The binder covered a patch of short loops and an adjoining helix on a pentapeptide repeat-containing protein from a marine metagenome. This surface offered exposed valines and a tyrosine ring, bordered by polar side chains and lysines.

Target sequence: MGLFEISDLDKLEETGVCVKCDLSGANLSEANLTNAYLSSANLSNADLTNADLTGATLKLANLTGTNMRGVILTNAYLSSANLYRADLTSANLTSANLYKANLKVVNLTNANLSGANMTGSNLIRANLRGANLTSANLTNARLDNTNLTGTIFCGTKMPDESFNDSGC

Starting sequence of the 66-residue minibinder: QKKKKKLSREEVLELAKKLFKFLEENDGKLSDEEKDELLDEFVVEMAEYGANAKLLHEVMKEVLSQ

Co-folded model of the target and the binder:
């Protein structure tokens, strides 16, 4: 007698709940994943282009190499998520929680990070060209070799806890 | 083959209230990480009984508003 097993992608599509799931390489472009529960999910190398992850829980998720161009992550919970080499070009990360996230070598060109909590995050070699960091918190973040060309700093708390208002 | 019985919204809400009462009674004894793990386990269990993310979000919001 064979067992019928529901794939992790099917679980996600049916319930929006896929904690510790294997979604590596999944095509989730333009998916509606609002308020999804994806804690500790493996989304490495997935396609999330233009997906709506507003309010989703992605704590400790593996998002390495994920294509997230134009993704909506407004109010998403990404603490300790691994975004190494992810593409977040033009993403909306307004008020996202990126506490201690790994953002090494991430592409955040033209991303909206206004109000984001980036405390303790690792942005070494990230590309923040044209990104909006209005009211973002970068306390204890690592910015070594980060591209900040045209980055908007207004009310931005810098790694040393000083405020940068240069782009107000 | 047996189907799991789907829990009603009211049953999910009652179980959520029990979870948050437990978390409140043990505030200070549980780290934030332990609380998060219990919430993840709850969410996974409710999904096995037919809850979806929309229902769970609404139920959690209702419990936290009390």
């Amino acid at each position: 007698m064979g067992l019928f097993e529901i794939s992790d992608l099917d679980k996600l599509e049916e319930t929006g709940v896929c904690v510790k799931c294997d979604l590596s390489g999944a095509n989730l472009s333009e998916a509606n994943l609002t308020n999804a529960y994806l804690s500790s999910a493996n989304l490495s190398n997935a396609d999330l282009t233009n997906a709506d992850l507003t309010g989703a829980t992605l704590k400790l998720a593996n998002l390495t190499g994920t294509n997230m161009r134009g993704v909506i992550l407004t109010n998403a919970y990404l603490s300790s998520a691994n975004l190494y080499r992810a593409d977040l070009t033009s993403a909306n990360l307004t008020s996202a929680n990126l506490y201690k996230a790994n953002l090494k070598v991430v592409n955040l060109t033209n991303a909206n990070l206004s109000g984001a909590n980036m405390t303790g995050s690792n942005l070494i070699r990230a590309n923040l060209r044209g990104a909006n960091l209005t009211s973002a918190n970068l306390t204890n973040a690592r910015l070594d070799n980060t591209n900040l060309t045209g980055t908007i700093f207004c009310g931005t708390k810098m790694p040393d806890e000083s405020f940068n208002d240069s782009g107000c | 083959q047996k189907k799991k019985k789907k829990l009603s919204r009211e049953e999910v809400l009652e179980l959520a209230k029990k979870l948050f009462k437990f978390l409140e009674e043990n505030d200070g004894k549980l780290s934030d990480e332990e609380k998060d793990e219990l919430l993840d386990e709850f969410v996974v269990e409710m999904a096995e009984y037919g809850a979806n993310a929309k229902l769970l979000h609404e139920v959690m919001k209702e419990v936290l508003s009390q």

In the binder's second helix, D36 lay against target K59, while D40 hydrogen-bonded to target S39 and, with V44, rested on target V19. Binder V43 and A47 covered target V17, and the loop residue N52 met target T15. From the binder's third helix, A53 and L56 lay against target Y37, and H57 against target N35. All structures and outcomes described here were computational predictions, and none was tested experimentally. Every mutation was made in the binder, and each design was built from and compared with the running best, initially the starting sequence.

For the A47S and L56Y variant, the predicted strength of binding shrank sharply. Binder A47 had rested on target V17 and L56 on target Y37, but the variant could not be placed reliably. A hydroxyl beside valine or a bulky ring beside tyrosine may have fitted poorly.

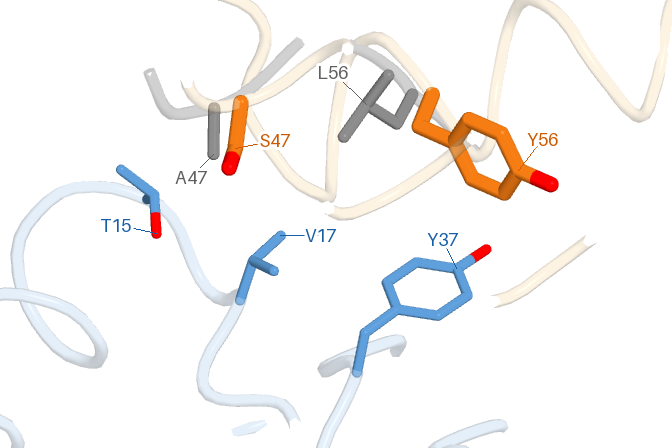
A47S and L56Y near target T15, V17 and Y37, with old side chains in gray, new ones in orange and target residues in blue. Here and below, any dashes link polar atoms that lie close in one sampled model; the text goes by what most predictions agree on, which may be fewer bonds.

The combination of E10A, A53G, E58S and M60I was predicted to be a large setback. Binder G53 kept the backbone hydrogen bond to target T15 but lost alanine's packing against target G16 and Y37. Binder positions 10 and 58 made no lasting contact, and position 60 still only grazed target Y37. The missing methyl group, together with glycine's low helix propensity, was a plausible cause, although it was not isolated.

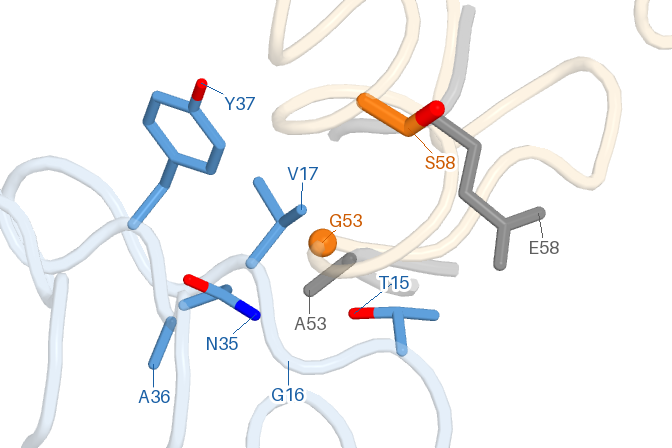
A53G and E58S with target T15, G16, N35 and Y37.

According to the model, D36S, A47P, A53V and H57Y together likely diminished binding greatly. The original residues had contacted target K59, V17, Y37 and N35, respectively, and no dependable arrangement emerged for their replacements. Proline, which lacks a backbone amide hydrogen, may have distorted the second helix.

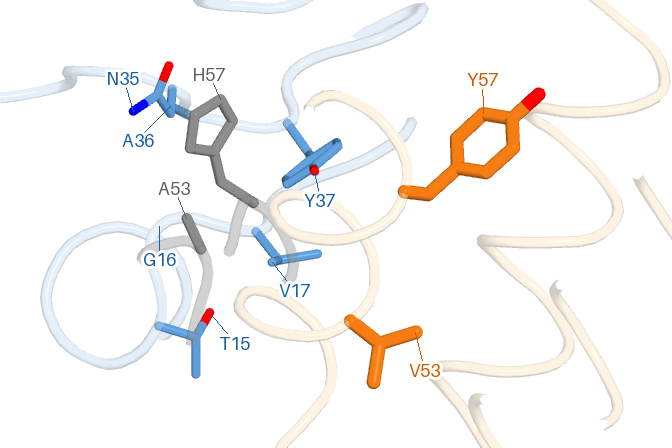
A53V and H57Y laid onto the earlier design's pose, near target T15, G16, N35 and Y37.

With D36Q, V44M, H57W and M60V, predicted binding weakened severely. Binder D36, V44 and H57 had lain against target K59, V19 and N35, while M60 had brushed target Y37. The first three substitutions added bulk and might have crowded the interface, but the complex was too uncertain to show this.

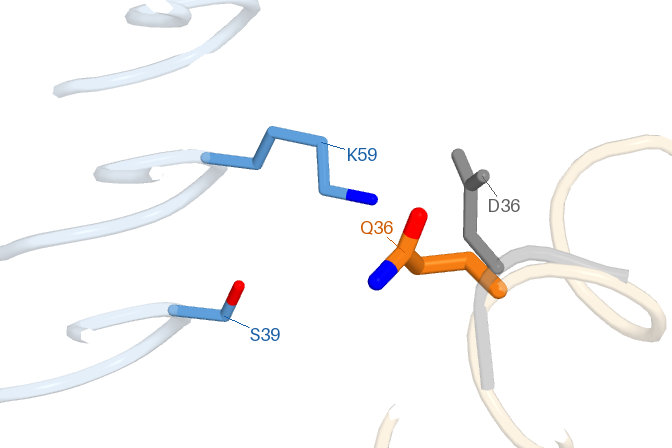
D36Q laid onto the earlier design's pose, beside target S39 and K59.

Once Q1D, D40R, V43L and A51L were introduced, the binder was expected to hold the target far more loosely. Its position was left unresolved. Binder D40 had hydrogen-bonded to target S39, and arginine would have brought a long, positive side chain near target K59. The leucines also enlarged residues facing target V17, Y37 and T15, whereas binder Q1 had made no stable contact.

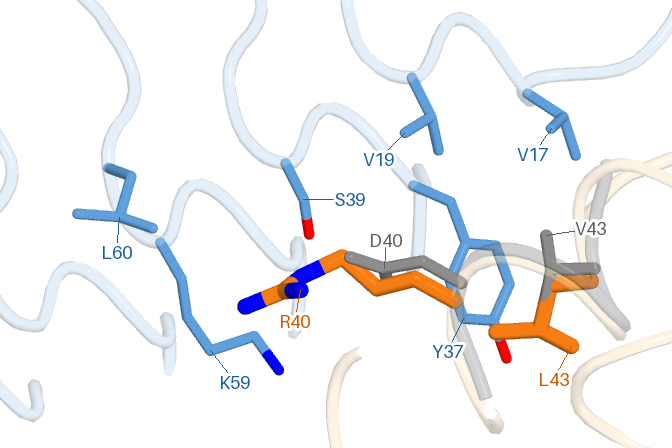
D40R and V43L laid onto the earlier design's pose, among target V17, V19, Y37, S39 and K59.

For the design carrying D40E, V43I, A47V and L56N, computed binding strength fell. Binder E40 kept the hydrogen bond to target S39 and gained a salt bridge to target K59, but its packing shifted from target V19 to S39. Binder I43 and N56 retained their predecessors' partners, and V47 reached target T15 as well as V17. These contacts did not readily explain the decline, since the additions brought no net benefit.

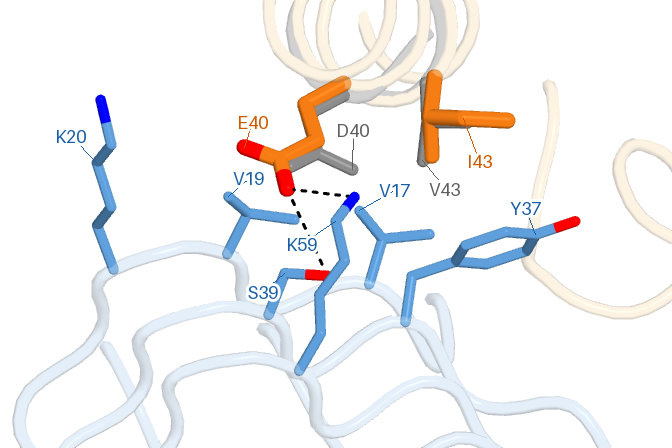
D40E and V43I among target V17, V19, Y37, S39 and K59.

The pair E24K and K54N was predicted to be an improvement. Binder K54 had lacked a steady partner, whereas N54 hydrogen-bonded to target N35. Binder position 24, in the first helix, stayed out of contact. A short amide that can both donate and accept hydrogen bonds suits this polar edge and offered the simplest explanation, although an indirect contribution from E24K remained possible. Both mutations were carried forward in the new running best.

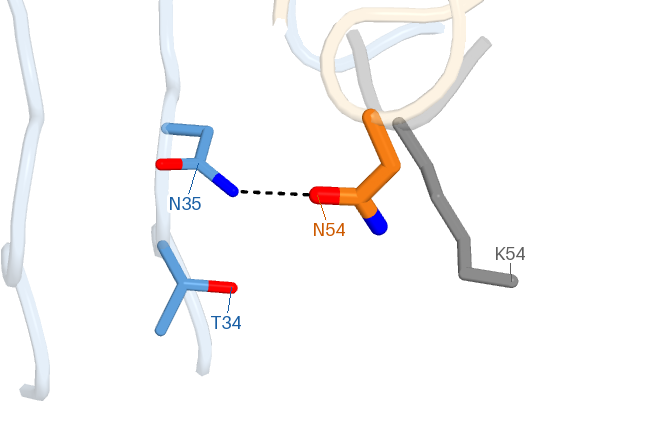
K54N beside target T34 and N35.

The model indicated that D40H, A51V, L56F and M60Y likely reduced binding by a wide margin. No trustworthy complex was obtained. Histidine replaced the carboxylate that had bonded to target S39, valine added bulk near target T15, and two aromatic rings were introduced near target Y37, where there may have been too little room for them.

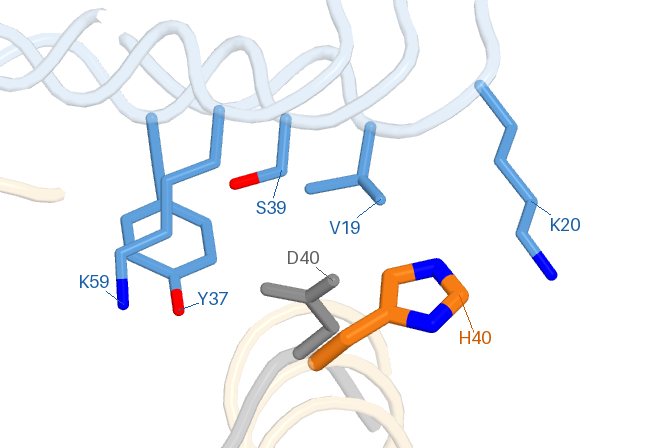
D40H among target V19, K20, Y37, S39 and K59.

With E37Q and A51L, modelled binding weakened. Binder E37 had formed a salt bridge with target K20, which the neutral Q37 only skimmed. Binder L51, like the alanine before it, scarcely reached target T15. The hydrogen bond between binder D40 and target S39 also disappeared, suggesting that the cost extended beyond the mutated residues.

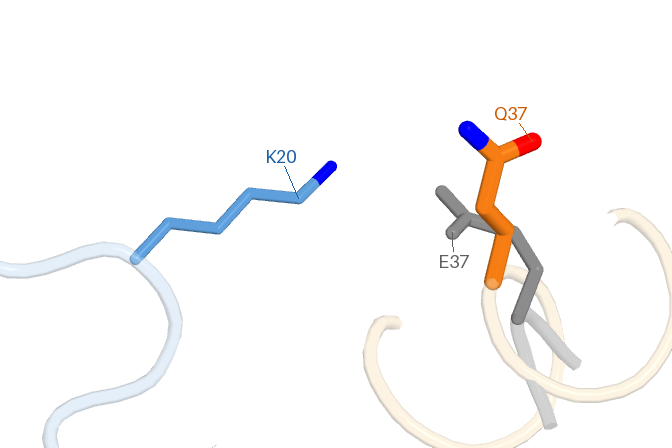
E37Q beside target K20.

Once D36T, A47V, A53W and N54Y were in place, the binder was predicted to bind much more loosely, and its placement became uncertain. Binder A53 had sat against target G16 and Y37, with its backbone bonded to target T15, so tryptophan probably demanded more space than the site allowed. The design also removed the amide that bonded to target N35 and altered side chains facing target K59 and V17.

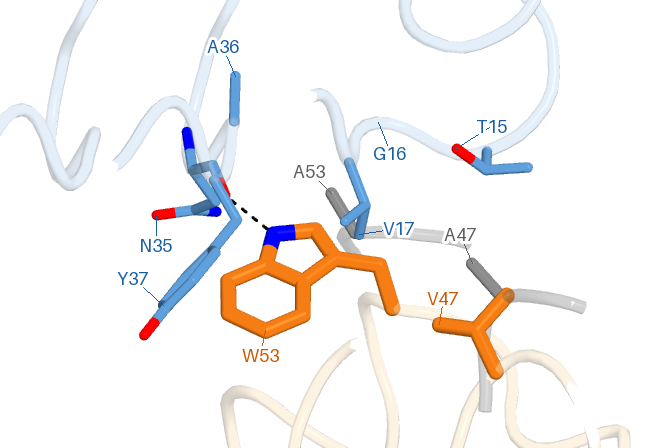
A53W and A47V near target T15, G16, V17 and Y37.

For the D40L, V44A, N52P and L56M variant, expected affinity dropped steeply. Its contacts could not be assigned with confidence. Leucine could not reproduce the side-chain hydrogen bond to target S39, and alanine offered less surface to target V19. The other mutations changed residues that had rested on target T15 and Y37, leaving several possible causes.

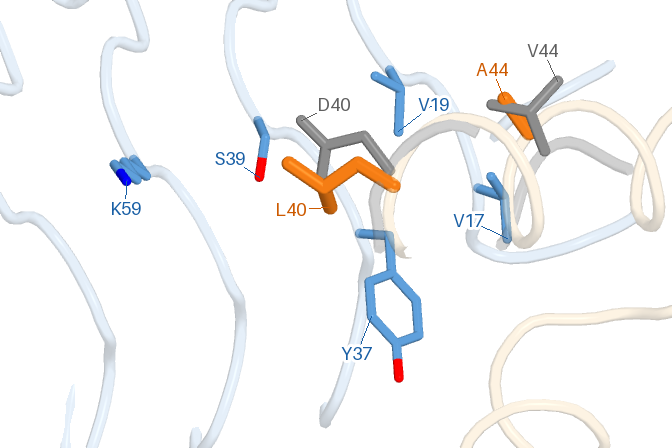
D40L and V44A near target V17, V19, S39 and K59.

V43L with N54K was likely a setback for predicted binding. Binder L43 kept contact with target Y37 but lost target V17, and the return to lysine at binder position 54 removed the hydrogen bond to target N35. Binder D40 also lost its bond to target S39. The result was consistent with a useful role for N54, without separating it from the effect of the leucine.

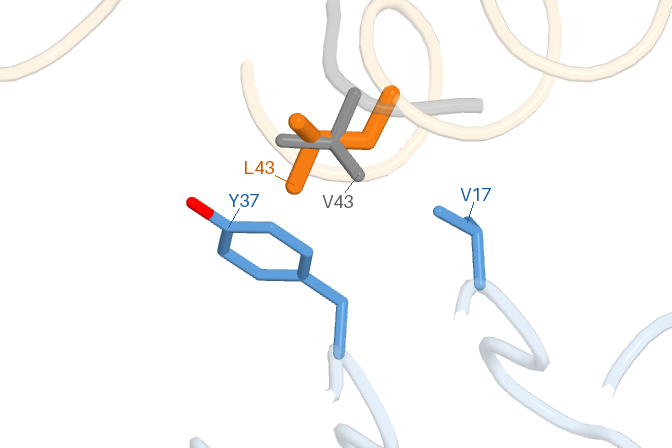
V43L beside target V17 and Y37.

Judging from the model, E37I and V44L likely diminished binding substantially. Isoleucine abolished the salt bridge from binder position 37 to target K20, while L44 still lay against target V19. As with E37Q, removal of the negative charge accompanied a decline, although the larger leucine may also have fitted less well than valine.

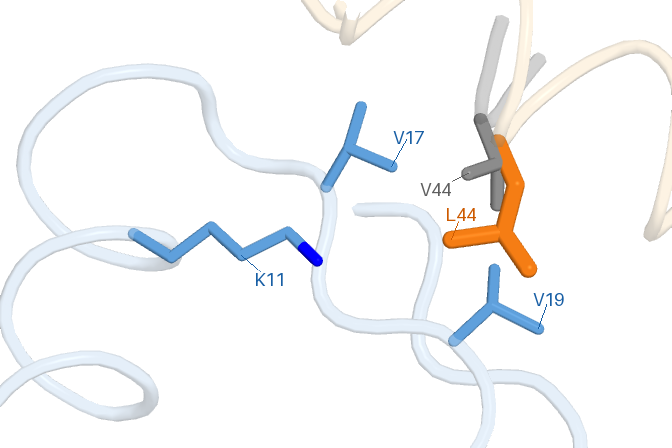
V44L near target K11, V17 and V19.

With D40P and A51R, computed binding deteriorated greatly, and the binder found no well-defined position. Proline removed the group that had bonded to target S39 and probably strained the second helix where it crossed target V19. Arginine placed a long, charged side chain where binder A51 had only grazed target T15.

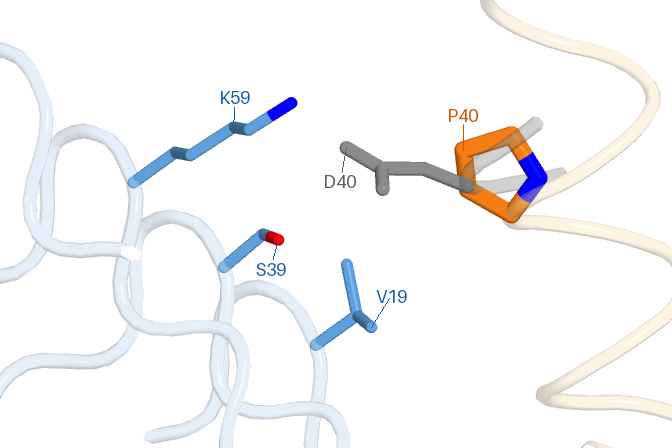
D40P beside target V19, S39 and K59.

Once E33D, V43A, Y49H and M60I were introduced, the binder was predicted to bind the target more tightly. Binder A43 still rested on target Y37 but gave up valine's contact with target V17. Binder positions 33 and 49 had no stable partners before or after, and position 60 remained marginal to target Y37. Alanine may have favored the helix or eased the fit, but the contacts did not account for the gain. All four mutations passed into the running best.

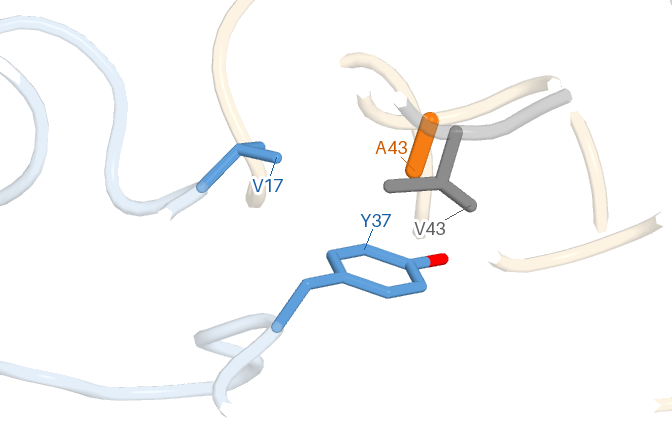
V43A beside target V17 and Y37.

For the V12I, F22Y, L38K and E62Q variant, the predicted strength of binding grew. None of these binder positions, spread over all three helices, touched the target consistently in either form. Any benefit was presumably indirect, perhaps arising from helix packing or from a less negative charge facing an acidic target. This design became the running best.

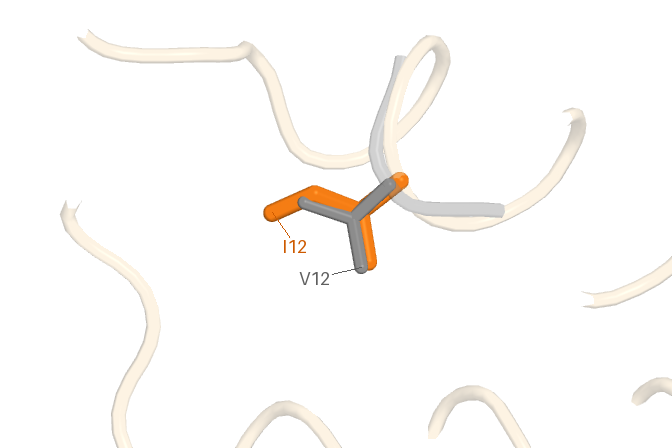
V12I in the binder, with no target residue close enough to be drawn.

The set D33N, A51V, A53V and N54A was modelled as a major setback. In the running best, binder D33 had by now formed a salt bridge with target K59, and N54 bonded to both target T34 and N35. Binder N33 scarcely met that lysine, A54 made no lasting contact, and H57 lost a hydrogen bond to target N35. Binder V53 kept alanine's contacts and added packing on target N35, A43 reached target V17, and V51 remained peripheral. The added packing apparently could not offset the lost polar interactions.

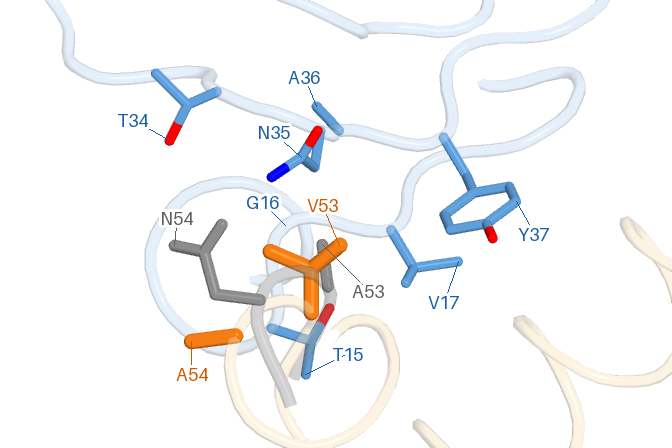
A53V and N54A near target T15, G16, T34, N35 and Y37.

By the model's account, Q1W, A47F, H57L and I60F likely impaired binding severely. No reliable complex was found. Binder A47 had fitted against target T15 and V17, where phenylalanine may have been too large, and leucine could not replace the hydrogen bond from binder H57 to target N35. Binder Q1 and I60 had only brushed target F4 and Y37, respectively.

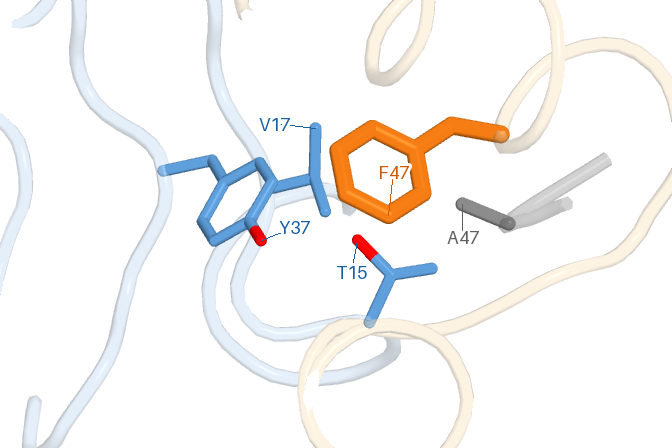
A47F beside target T15, V17 and Y37.

The best design overall carried V12I, F22Y, E24K, E33D, L38K, V43A, Y49H, K54N, M60I and E62Q. It was predicted to bind far better than the starting design, and its interface was modelled with confidence.

Final sequence: QKKKKKLSREEILELAKKLFKYLKENDGKLSDDEKDEKLDEFAVEMAEHGANANLLHEVIKQVLSQ

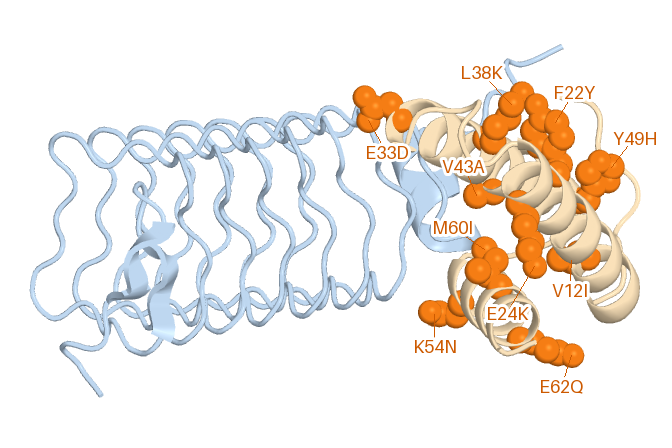
The whole final complex, with the target in pale blue, the binder in pale orange and side chains that differ from the start as orange spheres.

Taken together, the predictions favored a binder with compact side chains over the target's nonpolar center. Binder A43 and L56 rested on target Y37, V44 on target V19, and A47 on target T15 and V17. Binder N52 also met target T15, while A53 joined that residue through a backbone hydrogen bond and packed against target G16 and Y37. Around this center, the favored chemistry was polar. It comprised aspartate at binder position 40 for target S39, aspartates at positions 33 and 36 near target K59, asparagine at position 54 for target T34 and N35, and histidine at position 57 for target N35. Keeping binder E37, which had paired with target K20 in an earlier design, was also favored.

The predictions disfavored designs that enlarged binder positions 43, 47, 51 or 53, reduced position 53 to glycine, put proline in the second helix, set aromatic rings at positions 56 or 60, or replaced D40. Because mutations were always made in groups, these preferences were inferred rather than isolated. The pattern they supported was to keep the central side chains modest in size and preserve the hydrogen bonds and charge pairs at the rim.